The target is a ferritin/DPS domain-containing protein from Leptolyngbya ectocarpi.

Target sequence: MNGIKSMSNLSTLINGLIRVLASIVVLRAKVRCFIWSLGVSPKSMLKSLLDGDHHLLDHISDDLAEAINKRGGTIPCHYSQLLKLSSISEEEPSITAPKSVMDQLLADHQQVVRDLDFLIILLQQDNDQPIERLLQNLLERVNSGMLNLNQAISILNIQ

Starting minibinder sequence: SLREEFRRRLRRALAPFNREIERLKAEQGLTGPEAELFTAIFFSPFMKAFQERNAPLIRRVFGR

In silico complex, binder last:
């Protein structure tokens, strides 16, 4: 049944996009919370790198929401729903040291990369050029945020 | 190709997931946005499990 297969493929795409959106919302909140935890005197370079990543995650979430809306999906609006949908956990490491938190943030970004990679492979059969270009762009931006995090980790290790 | 094998495994896993989700939505009388949210909530742990079960293939496809 072509209609059933088409609906399942579109539904799978929308659900995958929603999962990434929810994950980005959670991850952005975790990055922001870490920035706040640095207190009043963080090193300028460290704060700048983390602000940059937070900014990237913010814009990625907007682009994902637009893509979902254009395809007839419904954007979840409650944080409790977003937590259930997210591949990113709110649970923090048992150690609150800045390096341990940063390592978890990096692992969380790597999970988002895996989720984006899955969608890109899925879409290659659907020939949806605009969404494929968007996802590639999002992947590049998440990777850029991971470079910022790696640089921030290096700053912490020097200390 | 490795990408074709990945897509094949995903389609094979999705078929029973979709059947069960449609059954549960019908059983609970869910329609519209409520049904969409219900599906999305269960899709996330489904994908997590799929990624874990297929980790060796995923590492080969993405080169890590």
């Amino acid at each position: 049944m072509n209609g059933i297969k088409s609906m399942s493929n579109l539904s799978t795409l929308i659900n995958g996009l929603i999962r990434v959106l929810a994950s980005i919302v959670v991850l952005r909140a975790k990055v922001r919370c870490f920035i706040w935890s640095l207190g009043v005197s963080p090193k300028s370079m460290l704060k700048s790198l983390l602000d940059g990543d937070h900014h990237l995650l913010d814009h990625i979430s907007d682009d994902l929401a637009e893509a979902i809306n254009k395809r007839g999906g419904t954007i979840p609006c409650h944080y409790s729903q977003l937590l259930k949908l997210s591949s990113i956990s709110e649970e923090e490491p048992s150690i609150t040291a800045p390096k341990s938190v940063m390592d978890q943030l990096l692992a969380d970004h790597q999970q988002v990369v895996r989720d984006l990679d899955f969608l890109i492979i899925l879409l290659q059969q659907d020939n949806d050029q605009p969404i494929e270009r968007l996802l590639q762009n999002l992947l590049e931006r998440v990777n850029s945020g991971m470079l910022n995090l790696n640089q921030a980790i290096s700053i912490l290790n020097i200390q | 190709s490795l990408r074709e094998e990945f897509r094949r495994r995903l389609r094979r896993a999705l078929a029973p997931f979709n059947r069960e989700i449609e059954r549960l939505k019908a059983e609970q009388g869910l329609t519209g946005p409520e049904a969409e949210l219900f599906t999305a909530i269960f899709f996330s742990p489904f994908m997590k499990a799929f990624q874990e079960r297929n980790a060796p293939l995923i590492r080969r496809v993405f080169g890590r």

All structures and binding outcomes described here were predicted computationally, and none was measured.

The first variant changed the binder's L to F at position 10, in helix 1, and the modelled complex seemed more tightly bound than the start. L10 had only grazed target L122, whereas F10 packed against both L122 and T12 of the target. Binder F6 also gained contact with target L122, and binder N18 with target M7. The longer hydrophobic side chain probably filled space that leucine could not reach. This variant became the working design.

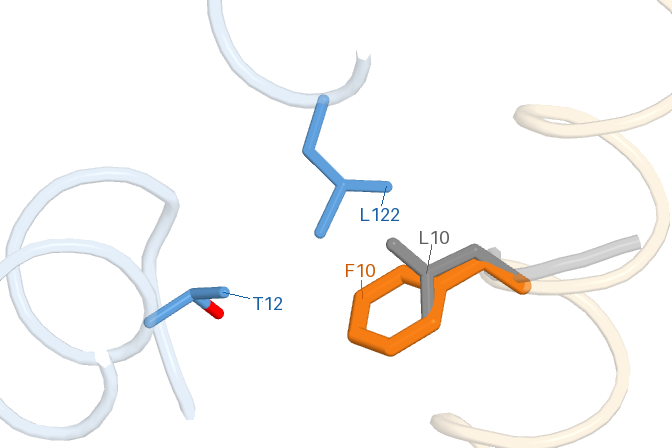
L to F at position 10 beside target T12 and L122, with the old side chain gray, the new one orange and target residues blue. Only one of the repeated predictions is pictured each time, with dashes for its possible hydrogen bonds; the text counts only contacts that most of the models share.

The variant with R to T at position 64, the binder's last residue, kept about the predicted strength of the working design. R64 had formed a salt bridge with target D117, while T64 found no lasting partner, and binder I41 lost contact with target K84. A salt bridge at a chain end may be worth little, since water competes for both charges. The edit was not kept.

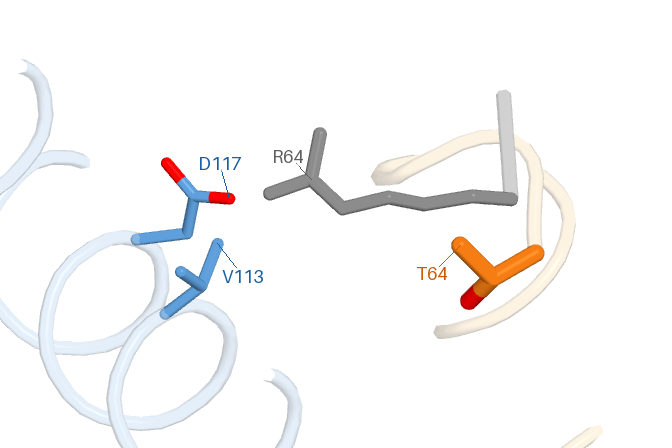
R to T at position 64, with target V113 and D117.

Under F to E at position 6 and I to V at position 58, predicted affinity fell sharply. Binder F6, in helix 1, had rested against target F118, I121 and L122, while binder I58, in helix 2, had no stable contact. The variant could not be placed reliably on the target, so its contacts were unknown. Putting a charge against a hydrophobic patch was a plausible cause, although the edits were not separated. Both were dropped.

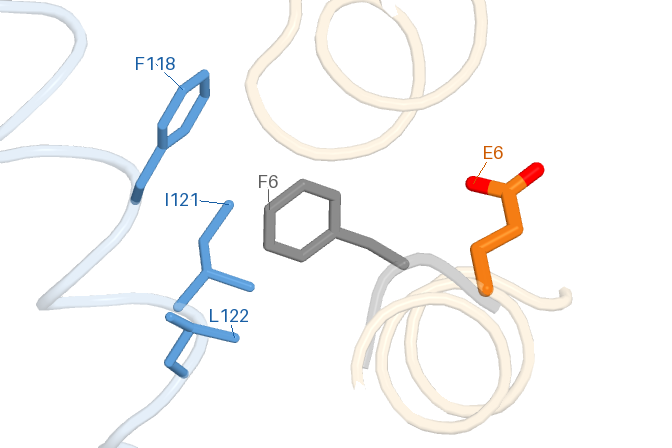
F to E at position 6, laid onto the earlier design's pose, with target F118, I121 and L122.

With F to K at position 6 and Q to Y at position 51, the modelled complex seemed far more loosely bound. No dependable binding arrangement emerged. Lysine put a charge where binder F6 had met the hydrophobic patch, and tyrosine replaced a helix 2 glutamine that had hydrogen-bonded to target Q111 and D115 and leaned on target F118. Either change could have done harm, and neither was carried forward.

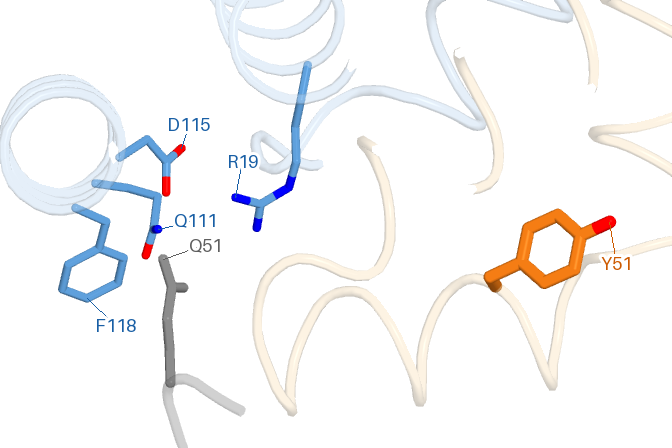
Q to Y at position 51, laid onto the earlier design's pose, with target R19, Q111, D115 and F118.

The variant with L to E at position 37, in helix 2, lost predicted strength against the working design. L37 had packed against target Q81, and E37 hydrogen-bonded to it instead, while binder I41 slipped away from target K84. A new hydrogen bond is not automatically a gain: this one probably failed to repay the lost nonpolar packing and the cost of pulling water off a carboxylate. L37 stayed.

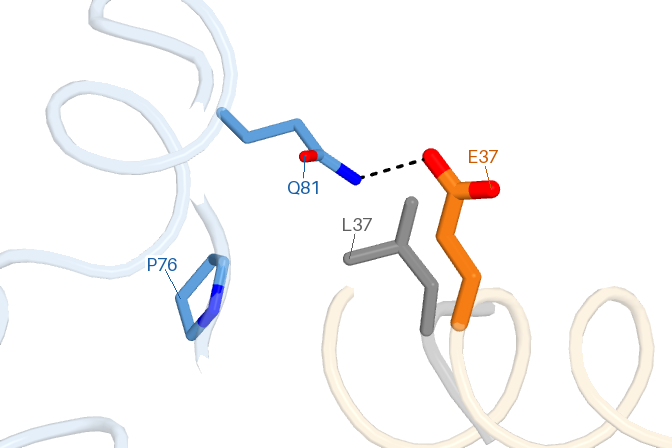
L to E at position 37, with target P76 and Q81.

Under F to L at position 6 and K to S at position 48, predicted affinity rose sharply. Binder L6 still touched target F118 but gave up the ring's contacts with target I121 and L122. In helix 2, K48 had hardly met target R19, whereas S48 hydrogen-bonded to it. The backbone of binder S44 also bonded to that arginine and binder F43 regained its starting contact with target T12, though binder N18 left target M7.

Replacing a positive side chain near an arginine with a small hydroxyl may have relieved repulsion, and leucine may have let the helices settle differently while keeping position 6 hydrophobic. The credit could not be divided between the edits, and both entered the working design.

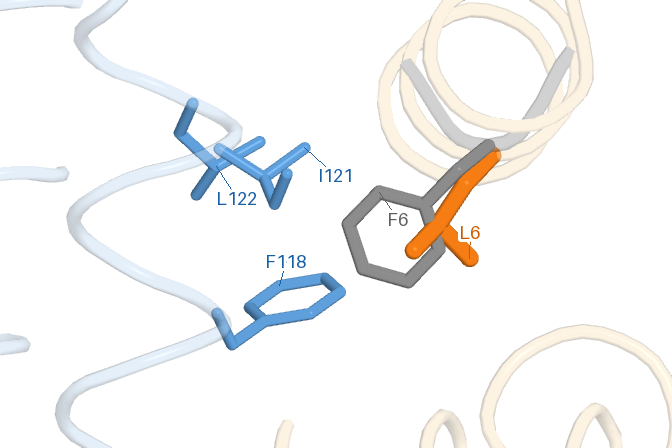
F to L at position 6, with target F118, I121 and L122.

With R to E at position 53, in helix 2, the modelled complex seemed about as tightly bound as before. Neither side chain held a contact with the target, which probably explained why even a charge reversal mattered so little. The working design kept R53.

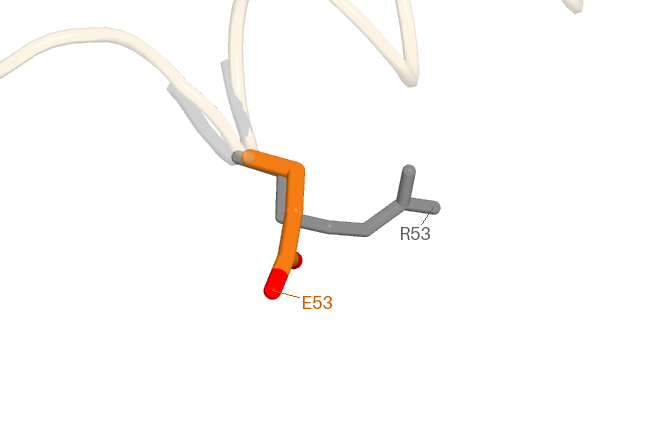
R to E at position 53, with no target residue close enough to be drawn.

The variant with E to D at position 36, also in helix 2, roughly matched the working design in predicted strength. E36 only brushed T74, in a target loop, and the shorter D36 did the same. Such a marginal contact apparently placed little demand on the length of the acid, and the edit was left out.

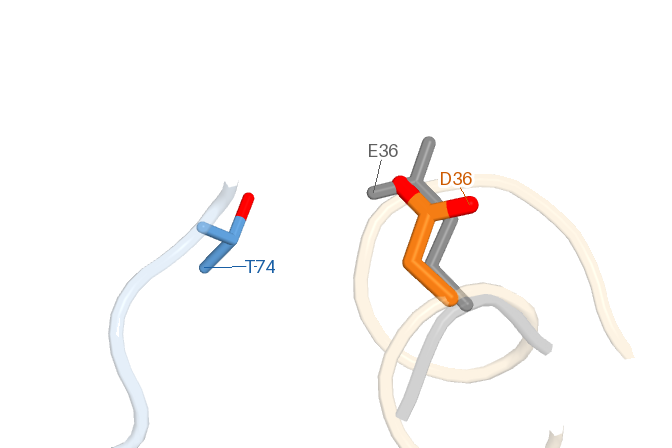
E to D at position 36, with target T74.

Under R to N at position 3, near the start of helix 1, predicted affinity held steady. Like the arginine, N3 packed against target I121 and hydrogen-bonded to target Q124. A small neutral amide could apparently do the same job, suggesting that the positive charge was dispensable. R3 was retained.

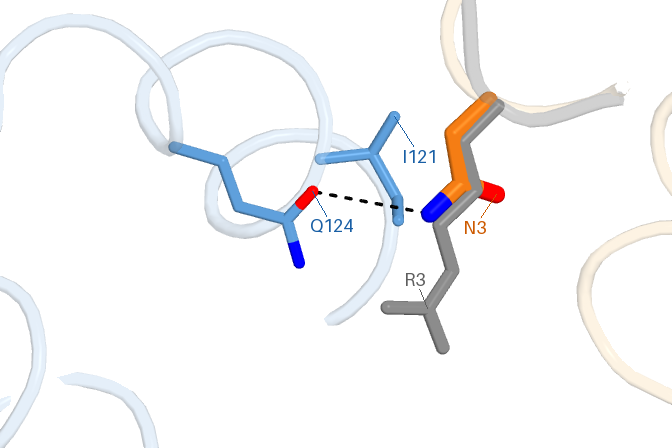
R to N at position 3, with target I121 and Q124.

With R to Q at position 7, one turn along helix 1, the complex seemed about as tightly bound in the prediction. Q7 preserved the arginine's packing against target I121 and its hydrogen bond to that residue's backbone, while trading a bond to target Q124 for one to target Q125. The exchange between neighboring amides looked like an even one, and the working design was unchanged.

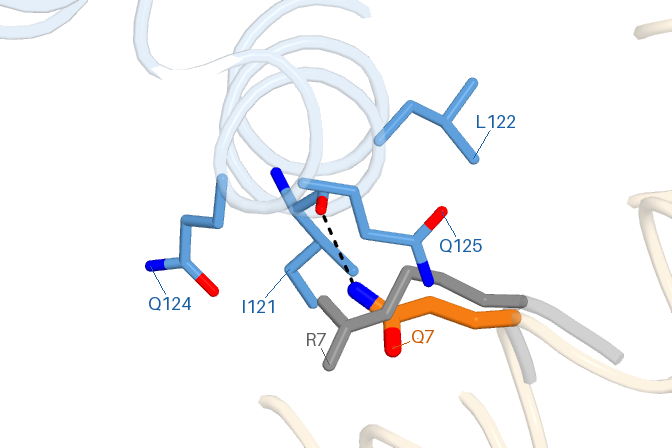
R to Q at position 7, with target I121, L122, Q124 and Q125.

The variant with I to A at position 58, in helix 2, gained predicted strength over the working design. I58 had made no persistent contact, yet the smaller A58 packed against target F118. Binder Q51 and F62 also gained contact with that ring, while binder F10 lost it. Trimming a bulky, branched side chain may have let helix 2 sit closer to the ring, and alanine's preference for helices could have helped. A58 joined the working design.

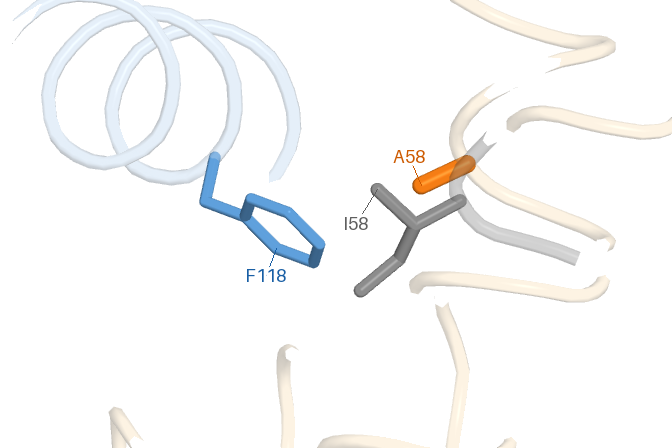
I to A at position 58, with target F118.

Under F to S at position 43 and M to E at position 47, both in helix 2, predicted affinity went down. F43 had covered target T12 and N15, but S43 merely skimmed target M7 and N15. E47 lay against target R19 as methionine had, without forming a salt bridge, and binder R7 lost contact with target L122. Both edits removed nonpolar surface, a likely cost that could not be assigned to either alone. Neither was kept.

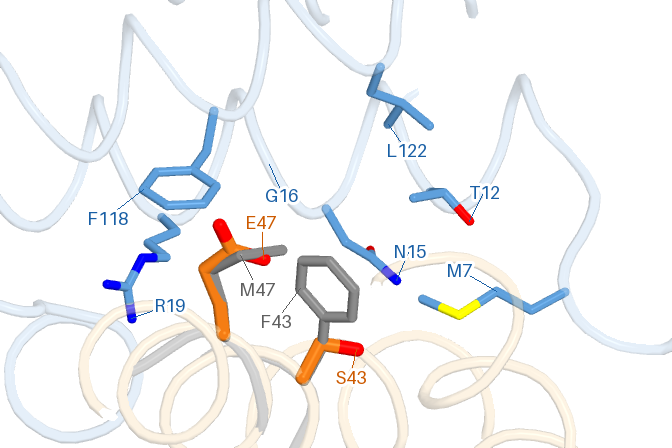
F to S at position 43 and M to E at position 47, with target residues including M7, T12, N15 and R19.

With Q to Y at position 51, this time alone, the modelled complex seemed more loosely bound. Y51 rested on target R114, giving up glutamine's hydrogen bonds to target Q111 and D115 and its packing against target F118. A hydrogen bond appeared between binder R11 and target Q125 but evidently did not compensate. The compact amide probably suited its polar partners in a way that a hydroxyl on a large ring could not, and Q51 stayed.

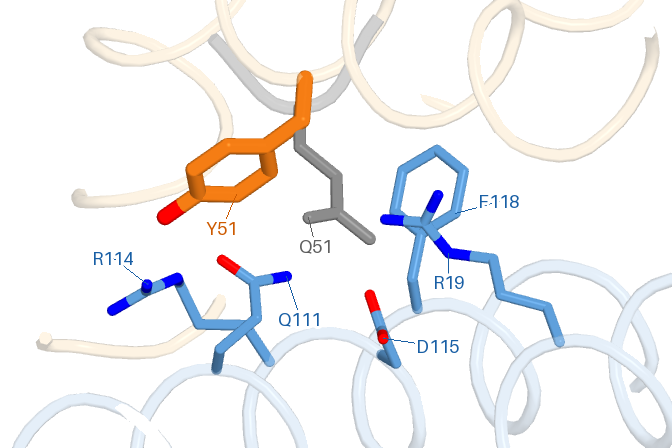
Q to Y at position 51, with target Q111, R114, D115 and F118.

The variant with Q to F at position 51 lost predicted strength against the working design. F51 maintained contact with target F118 but could not hydrogen-bond to target Q111 or D115. Other contacts shifted too: binder F10 moved from target T12 to target F118, binder A58 left that ring, binder M47 reached target D115, and the salt bridge to target D117 passed from binder R64 to binder R3. Together with the tyrosine result, this suggested that aromatic packing was a poor substitute for glutamine's hydrogen bonds. The edit was dropped.

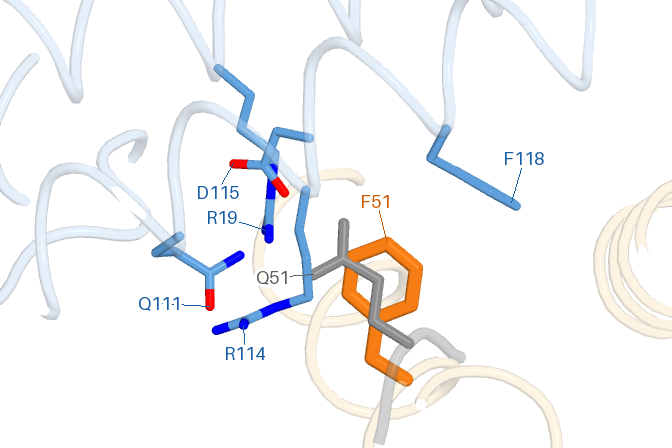
Q to F at position 51, with target Q111, R114, D115 and F118.

Under E to R at position 4, in helix 1, computed affinity stayed about level. Neither residue engaged the target in a lasting way, so the charge here probably had little bearing on the interface. Binder M47 picked up a contact with target L122 without evident benefit, and E4 remained.

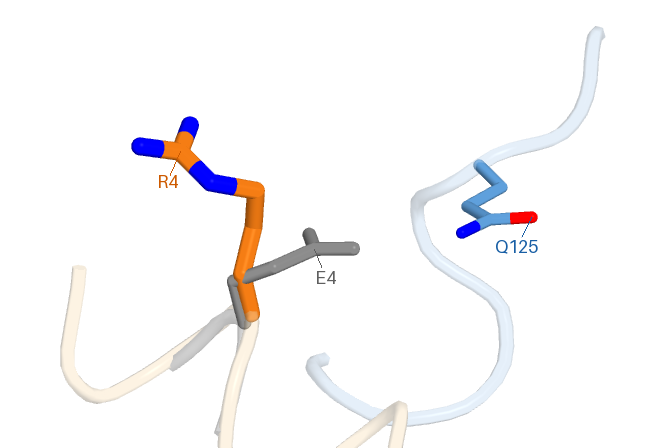
E to R at position 4, with target Q125.

With M to I at position 47 and Q to P at position 51, the modelled complex seemed much more loosely bound. Its geometry was too uncertain to read new contacts from. M47 had lain against target R19, and Q51 had engaged target Q111, D115 and F118. Proline lacks both glutamine's amide and the backbone NH that a helix relies on, so it may have distorted helix 2, although the branched isoleucine could also have contributed. Both edits were discarded.

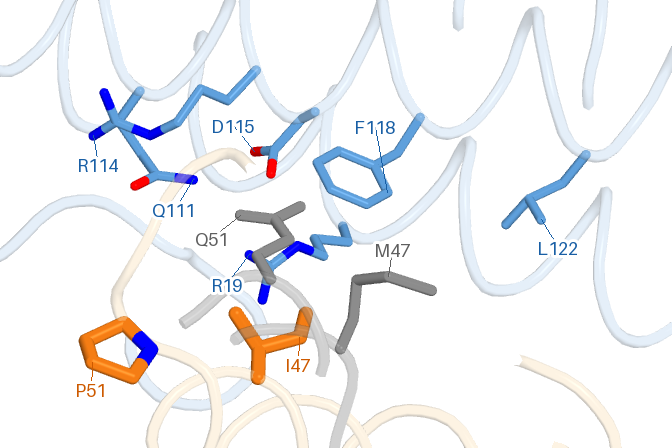
M to I at position 47 and Q to P at position 51, laid onto the earlier design's pose, with target R19, Q111, D115 and F118.

The variant with R to K at position 7 kept roughly the predicted strength of the working design. K7 still packed against target I121, but lost the hydrogen bonds to that residue's backbone and to target Q124, along with the contact with target L122. Those interactions apparently added little, a reminder that hydrogen bonds differ in value from site to site. The edit was not adopted.

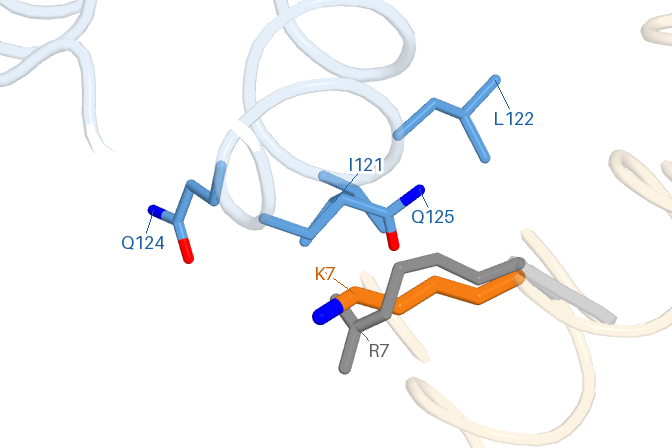
R to K at position 7, with target I121, L122, Q124 and Q125.

Under R to L at position 7, predicted affinity held steady. L7 made none of arginine's hydrogen bonds but nestled against target I121, L122 and Q125. Every residue tried here had touched target I121, so some packing against it may have been all this position needed. The working design kept R7.

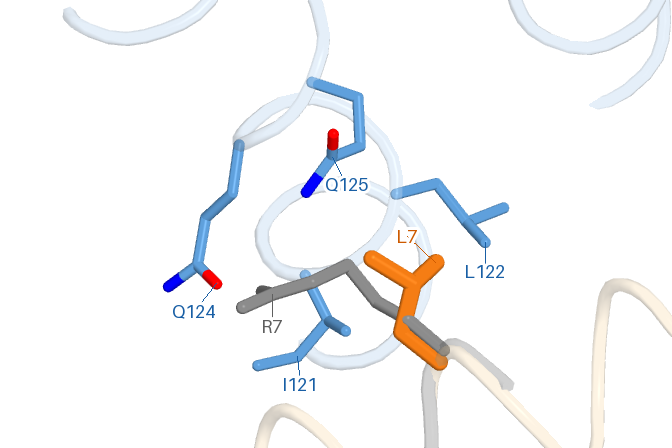
R to L at position 7, with target I121, L122, Q124 and Q125.

With F to M at position 10, the modelled complex seemed about as tightly bound as the working design. M10 held on to target L122 and exchanged target T12 for target F118. Binder L6 reached target I121 and binder R11 hydrogen-bonded to target Q125, while binder R7 lost target L122. Since methionine served as well as phenylalanine, hydrophobic reach probably mattered more than an aromatic ring. F10 was retained.

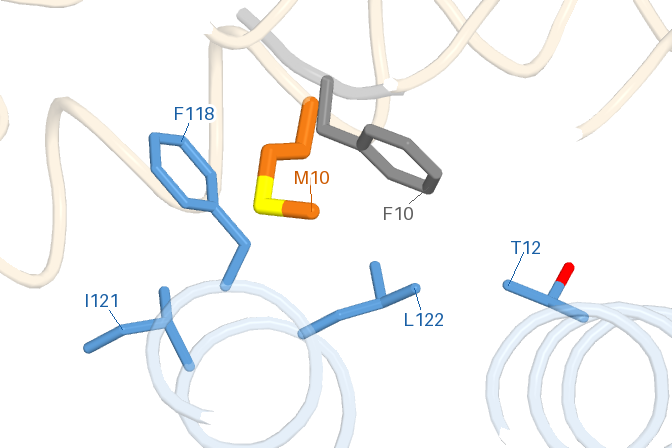
F to M at position 10, with target T12, F118, I121 and L122.

The best design overall therefore carried F to L at position 6, L to F at position 10, K to S at position 48 and I to A at position 58. It was predicted to bind far better than the start, and its interface was modelled with confidence.

Final sequence: SLREELRRRFRRALAPFNREIERLKAEQGLTGPEAELFTAIFFSPFMSAFQERNAPLARRVFGR

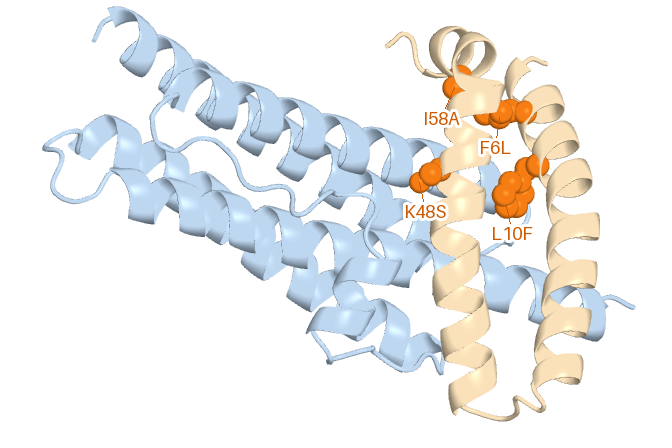
The whole final complex, with the target pale blue, the binder pale orange and the side chains that differ from the start as orange spheres.

For this target, the predictions favor well-fitted nonpolar side chains over its F118, I121 and L122 patch. On the binder, that meant a long hydrophobic residue at position 10, F or M, and a small one, A, at position 58, with L6, F50, V61 and F62 completing the cover. Binder L37 and I41 extended the packing to target P76, Q81, K84 and L85, while binder F43 and M47 lay along target T12, N15 and R19.

The predictions also favor neutral hydrogen-bonding side chains opposite target R19 and D115. Binder Q51 bridged target Q111 and D115, and binder S44 and S48 held target R19, although S48 was only ever introduced together with L6. Binder positions 3, 4, 7, 36, 53 and 64 tolerated the substitutions tried, with no clear predicted gain.

The changes to avoid, by these predictions, are an aromatic ring at binder position 51 and a glutamate at position 37. With less certainty, because the edits came in pairs, the predictions also disfavor a charge at position 6, polar replacements at positions 43 and 47, and a proline at position 51.